# Reading a minibinder's interface with a protein kinase domain-containing protein

Our target is a protein kinase domain-containing protein, or one domain of it: MNYLKQFQGRFIGIMKWEDFETFWKLLKNQSNDWFFYDLTTKVPTQKINIHNDLNKIHNIIKELHQERYCGIVYSDDLQQPTMVKIFHPKNLGKSCGSSKNPPLPQWVISKIKPIDLSYLLPKEKTNWLSKFFK

Our starting binder has 75 residues: SELEEVRNARHFIQEALAYFAYGIMVYSDRVKEEKDKNSEKYKEYKKRLESIKKDYEEFKKLKKEASKKIKELKQ

The two are predicted to dock like this:
């Protein structure tokens, strides 16, 4: 439960592009020993060096996300990150089919071993937020 | 505990609200900047903006409900 508790915890969104570039350089300088979870693929079971993955994501953002502010990268901590959520530029504004399902990132990198998050993907069967309020 | 679970849900709702607010800003700009009001691009931008605004208002209600539940659980 440590992964899910952290995933649902407090995050800081990066808005200024200068702050994003600083943060991305920080991540690249400590790219060993991360779990890299692309939510469209299988949950990872081993830590890897994510330097190349960070470069690929950086290029995707530069090519597809030319906005005044970043707004699609969230970290638990900007100086000593242990979990980072990255939303895909093309997913901004896409409906999940249900207004009670929160938006999900495309990629999550973490120091803690992930659990399978596929049950949070936009399936109309589970309205998980409503069980806290009914 | 139930209190911890509701607090986590509220954090998750707060994150969603931040993301939706950002999406509203982006699509508001795109609607304002699109010169051809009859284009498929303009129509898609307006549709997405309306959808995000709806999601934002719904999650605002959920945040209020979570805050109320937290107060109840704290006694």
């Amino acid at each position: 439960m440590n992964y899910l508790k952290q995933f649902q915890g407090r995050f800081i969104g990066i808005m200024k592009w200068e702050d994003f570039e600083t943060f991305w350089k920080l991540l690249k300088n400590q790219s060993n020993d991360w779990f890299f979870y692309d939510l469209t693929t299988k949950v990872p079971t081993q830590k890897i060096n994510i330097h190349n993955d960070l470069n690929k994501i950086h290029n995707i953002i530069k090519e597809l996300h030319q906005e005044r502010y970043c707004g699609i990268v969230y970290s638990d901590d900007l100086q000593q990150p242990t979990m980072v959520k990255i939303f895909h530029p093309k997913n901004l504004g896409k409906s999940c089919g249900s207004s009670k399902n929160p938006p999900l990132p495309q990629w999550v990198i973490s120091k803690i071993k992930p659990i399978d998050l596929s049950y949070l993907l936009p399936k109309e069967k589970t309205n998980w937020l409503s069980k806290f309020f009914k | 505990s139930e209190l911890e679970e509701v607090r986590n849900a509220r954090h998750f709702i707060q994150e969603a609200l931040a993301y939706f607010a950002y999406g509203i800003m982006v699509y508001s700009d795109r609607v304002k900047e699109e010169k051809d009001k009859n284009s498929e691009k303009y129509k898609e931008y307006k549709k997405r903006l309306e959808s995000i605004k709806k999601d934002y208002e719904e999650f605002k209600k959920l945040k209020k409900e979570a805050s109320k539940k937290i107060k109840e659980l704290k006694q």

The binder's first helix lies across a site lined by target Y74, F87, L92 and P103. Target W128 and F133 lie toward one end, E67 and R68 toward the other, and the second helix reaches the loop around target S99.

Every structure and binding change here is computed, not measured. Substitutions are in the binder, and each trial builds on the best design so far, which we call the reference.

## Trial 1

We begin with Y to P at position 19 and R to E at position 48. Y19 rests against target Y74, F87, L92 and P103, while R48 grazes the loop around L92.

This binder is predicted to underperform the reference by far, and no reliable complex emerges. Proline probably disrupts the helix, besides removing a central ring.

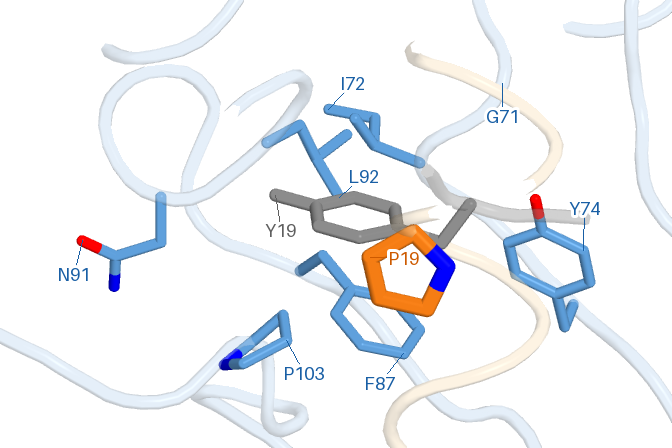
Y to P at position 19 near target Y74, F87 and L92, with the old side chain gray, the new orange and the target blue. Throughout, dashed lines are the polar contacts of just the one model drawn; the text goes by what most predictions agree on, which may be fewer bonds.

## Trial 2

Next come A to G at position 9 and E to D at position 58, where the original residues touch target F132 and S99, respectively.

We can expect stronger binding, so both carry forward. Each shorter residue withdraws from its partner, while binder N8 gains a hydrogen bond to the target's K5 backbone. A subtle repositioning may explain the gain.

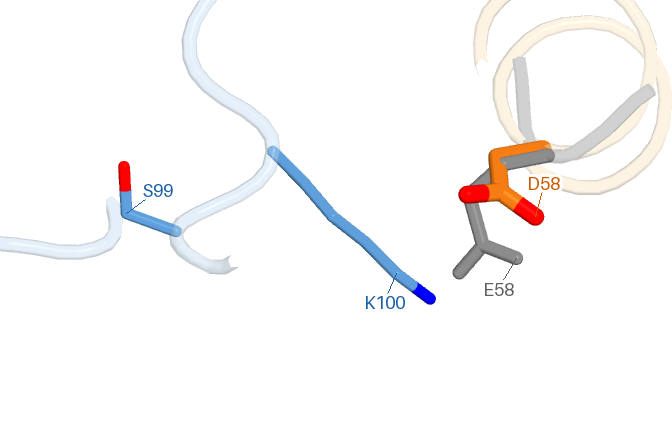
E to D at position 58, beside target S99 and K100.

## Trial 3

We try F to T at position 12 and R to E at position 48. F12 contacts target F7, Q8, P102 and W128; R48 skims L92 and G93.

The computed result is a loss relative to the reference. E48 hydrogen-bonds to the target's S95 backbone, but T12 loses F7 and Q8. Threonine seems too small for this aromatic neighborhood.

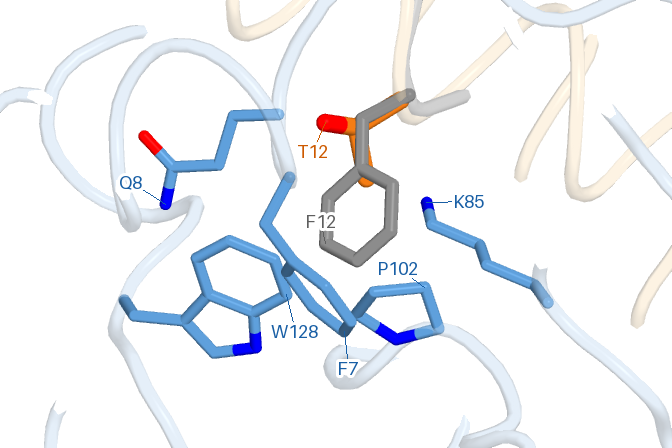
F to T at position 12, among target F7, Q8, P102 and W128.

## Trial 4

Now take E to K at position 5 and E to P at position 15. E5 brushes target K131 and F132; E15 touches Y74 and forms a salt bridge with K85.

Predicted binding strength shrinks sharply, with no dependable docking arrangement. Proline, which cannot donate a helical backbone hydrogen bond, is again the likely cause.

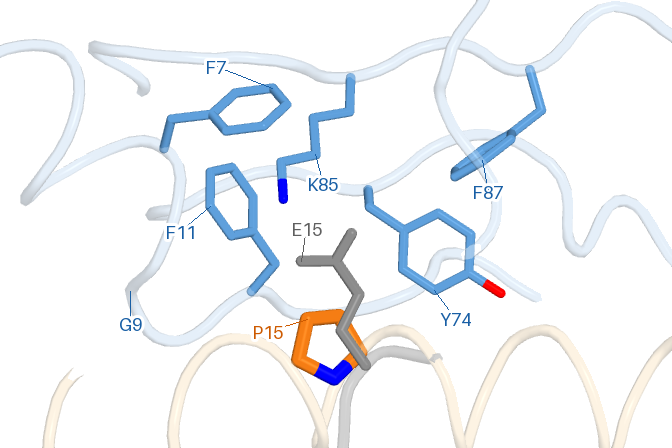
E to P at position 15, near target Y74 and K85.

## Trial 5

Here we have N to F at position 8 and D to Q at position 55. N8 hydrogen-bonds to the target's K5 backbone, and D55 grazes C96.

The modelled consequence is essentially no difference. F8 leans on K5 and Q55 reaches S99, perhaps trading modest contacts for equally modest ones.

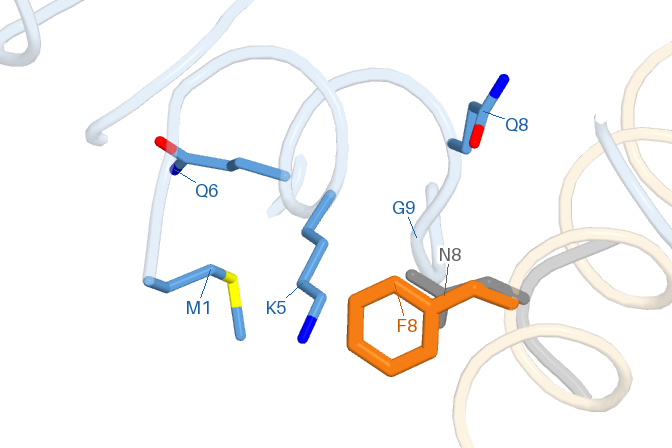
N to F at position 8, beside target K5 and Q8.

## Trial 6

This trial combines Y to F at position 19, D to E at position 29 and E to D at position 65. Y19 touches target Y74 and hydrogen-bonds to it through its own backbone, D29 pairs with R68, and E65 meets F133.

Much predicted affinity is lost. Both new acids keep their partners, but F19 loses Y74 entirely. Since the lost bond involves the binder's backbone, the helix may have shifted.

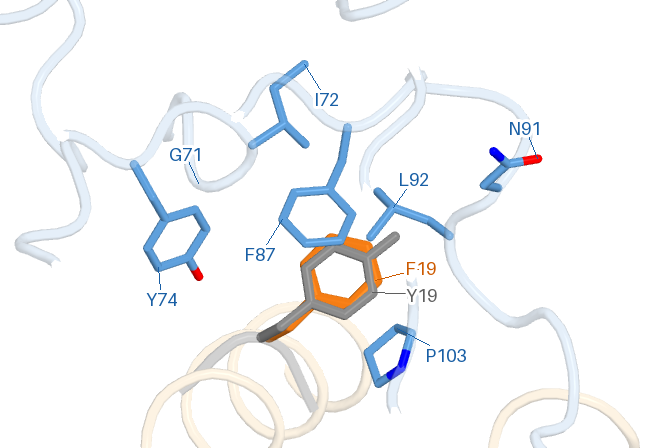
Y to F at position 19, near target Y74, F87, L92 and P103.

## Trial 7

We pair Y to F at position 19 with V to Q at position 26. Y19 engages target Y74 and its neighbors; V26 touches E67 and L92.

The binder is predicted to underperform the reference. Q26 adds a hydrogen bond to E67, yet F19 again loses Y74, and binder Y22 loses target H65. The recurrence suggests that tyrosine helps seat the helix.

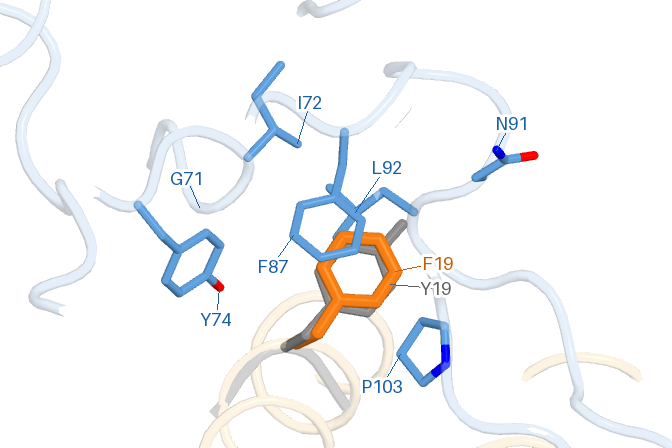
Y to F at position 19, with target Y74, F87, N91 and L92.

## Trial 8

Consider Y to I at position 19 and E to L at position 65. Y19 spans target Y74, F87, L92 and P103, and E65 lies against F133.

There is reason to expect weaker binding. L65 retains F133, but I19 loses L92 and the hydrogen bond to Y74. A short, branched side chain apparently cannot cover the same surface.

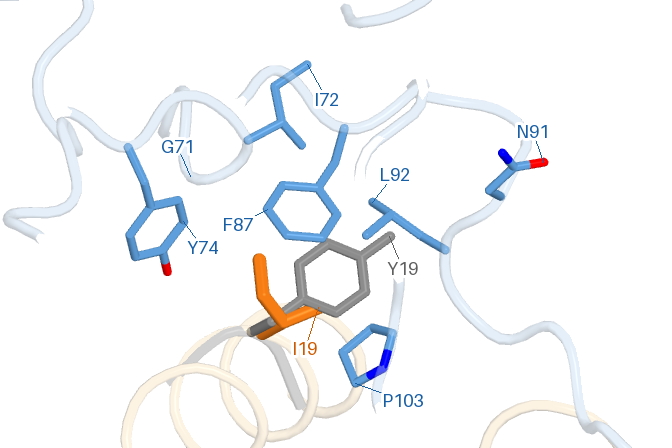
Y to I at position 19, among target Y74, F87, L92 and P103.

## Trial 9

On the second helix, we try D to N at position 55 and F to M at position 59. D55 skims target C96, and F59 contacts P102.

The computed result is rough parity with the reference. N55 remains peripheral, while M59 keeps P102 and adds K100. A flexible hydrophobic chain can plausibly replace this ring.

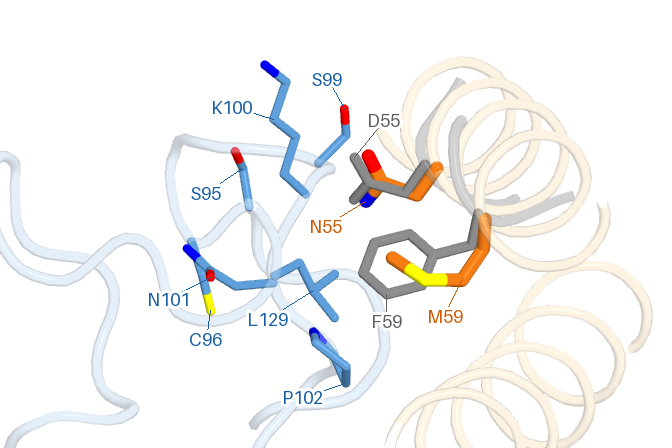
F to M at position 59 and D to N at position 55, near target C96, S99, K100 and P102.

## Trial 10

We combine I to W at position 13, E to D at position 15 and Y to F at position 22. I13 has no lasting partner, and E15 meets target Y74 and K85. Y22 sits among M15, H65, Y69, C70, G71 and L92, hydrogen-bonding to H65 and the Y69 and C70 backbone.

Predicted binding strength drops steeply. W13 only grazes K100, D15 turns to F11, and F22 keeps its neighbors but loses the hydrogen bonds. Binder Y19 also loses its bond to Y74, so the damage may be cumulative.

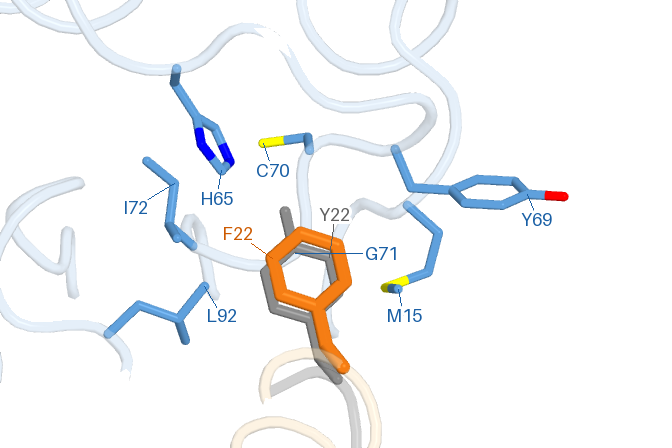
Y to F at position 22, near target H65, Y69 and C70.

## Trial 11

Next are R to K at position 7, E to T at position 15 and F to L at position 20. R7 has no regular partner, E15 engages target Y74 and K85, and F20 touches C96 and P103.

The modelled consequence is a gain, and all three join the reference. K7 stays free, T15 keeps Y74 without the salt bridge, and L20 just brushes P103. Binder F12 gains a backbone hydrogen bond with target Q8, so smaller side chains may let the helix settle better.

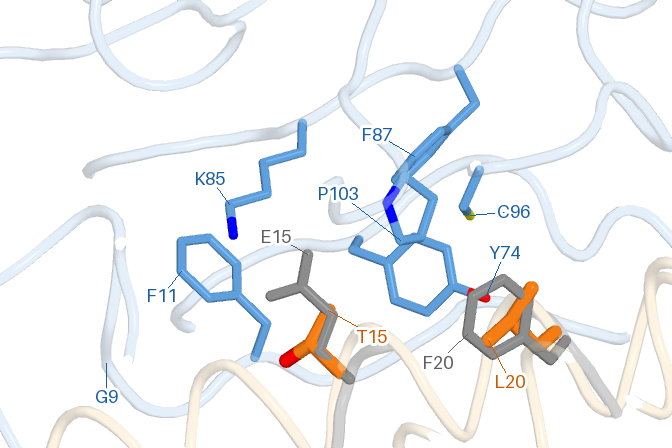
E to T at position 15 and F to L at position 20, near target Y74, K85, C96 and P103.

## Trial 12

Take N to D at position 8, Y to F at position 22 and D to V at position 58. N8 contacts target K5 and Q8, Y22 hydrogen-bonds around H65, and D58 now touches S99.

Predicted affinity is neither gained nor lost. D8 forms a salt bridge with K5, V58 disengages, and F22 keeps its neighbors and adds I72. The hydroxyl at 22 looks dispensable here, although the salt bridge could be compensating.

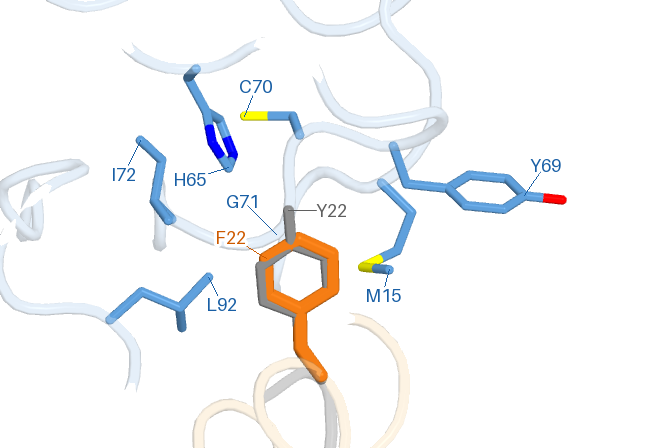
Y to F at position 22, among target M15, H65, Y69, I72 and L92.

## Trial 13

We test Y to H at position 27, F to S at position 59 and K to D at position 69. Y27 touches target L92 and G93, hydrogen-bonding to the L92 backbone. F59 covers S99, P102 and P103; K69 skims K134.

The binder is predicted to fall short of the reference. H27 retains only its nonbonded contact with L92, while S59 and D69 find no stable partners. Shrinking both aromatics probably leaves gaps.

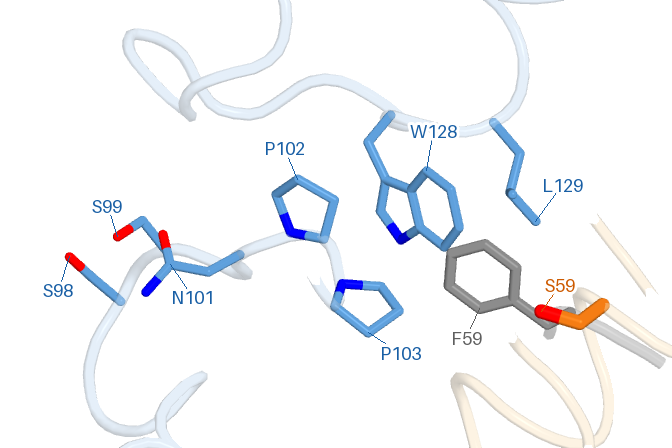
F to S at position 59, near target S99, P102 and P103.

## Trial 14

Now come A to K at position 18 and D to E at position 29. A18 grazes target Y74, and D29 forms a salt bridge with R68.

We can expect binding to be neither stronger nor weaker. K18 hydrogen-bonds to the target's F11 backbone, while E29 lets go of R68. Either these effects cancel or neither matters much.

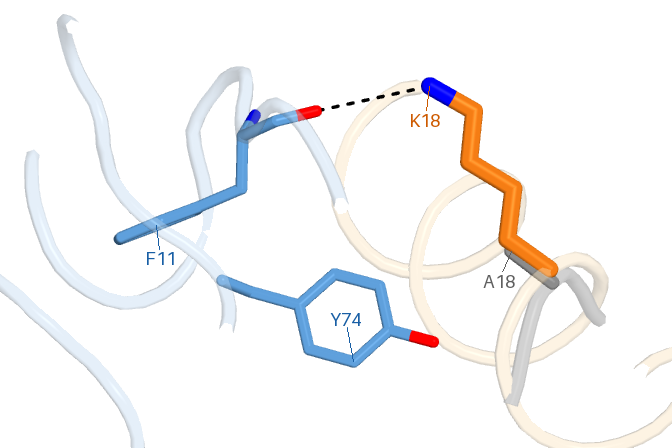
A to K at position 18, beside target F11 and Y74.

## Trial 15

We try Y to I at position 22, F to R at position 59 and K to R at position 69. Y22 fills the patch around target H65, F59 covers S99, P102 and P103, and K69 brushes K134.

The computed result is a loss against the reference. I22 keeps only M15 and G71, and R69 has no lasting partner. R59 hydrogen-bonds to the S99 and N101 backbone but leaves both prolines. The new polar bonds seemingly cannot repay the lost ring contacts.

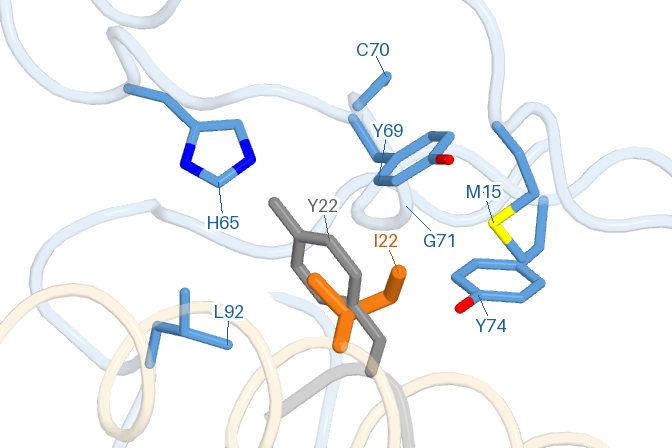
Y to I at position 22, near target M15, H65, Y69 and G71.

## Trial 16

Here we make E to L at position 2 and A to I at position 16. E2 skims target K134, and A16 touches P103.

Predicted binding strength grows, and both are kept. L2 merely grazes K131, while I16 holds P103. Binder F59 and L62 gain target C96 and W128, respectively, so added hydrophobic bulk may improve the fit of both helices.

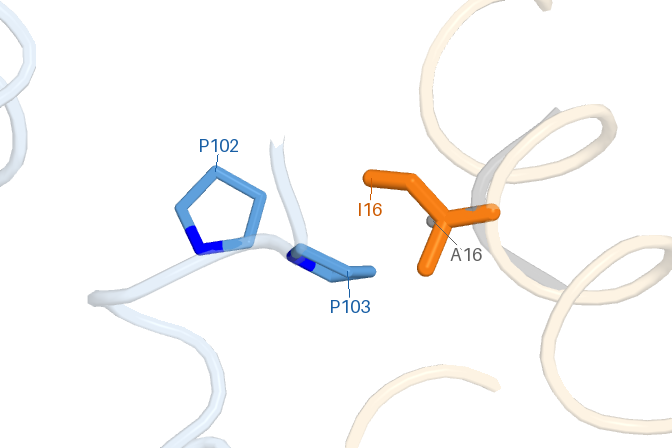
A to I at position 16, beside target P102 and P103.

## What this target wants

Trial 16 gives the best design, with a confidently modelled interface and far stronger predicted binding than the start: SLLEEVKNGRHFIQTILAYLAYGIMVYSDRVKEEKDKNSEKYKEYKKRLESIKKDYEDFKKLKKEASKKIKELKQ

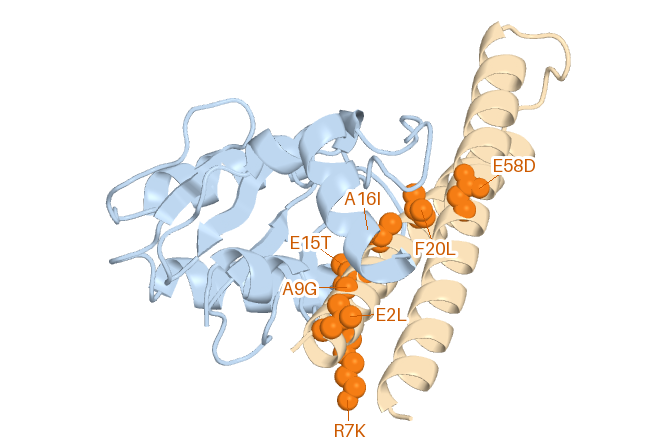
The final complex, with the target pale blue, the binder pale orange and substituted side chains as orange spheres.

Because substitutions came in groups, individual roles remain inferences. The predictions favor tyrosine at binder position 19, against target Y74, F87, L92 and P103, and an aromatic ring at 22, with or without its hydroxyl. They also favor F12 near target F7 and W128, Y27 against L92, and a large hydrophobic residue at 59 over P102.

Around this core, the favored design carries threonine at 15, isoleucine at 16 and leucine at 20, and its salt bridges to target K85 and R68 either go or appear negotiable. Above all, the predictions argue against proline within the first helix's binding face, and against shrinking the aromatic anchors, even in exchange for new hydrogen bonds.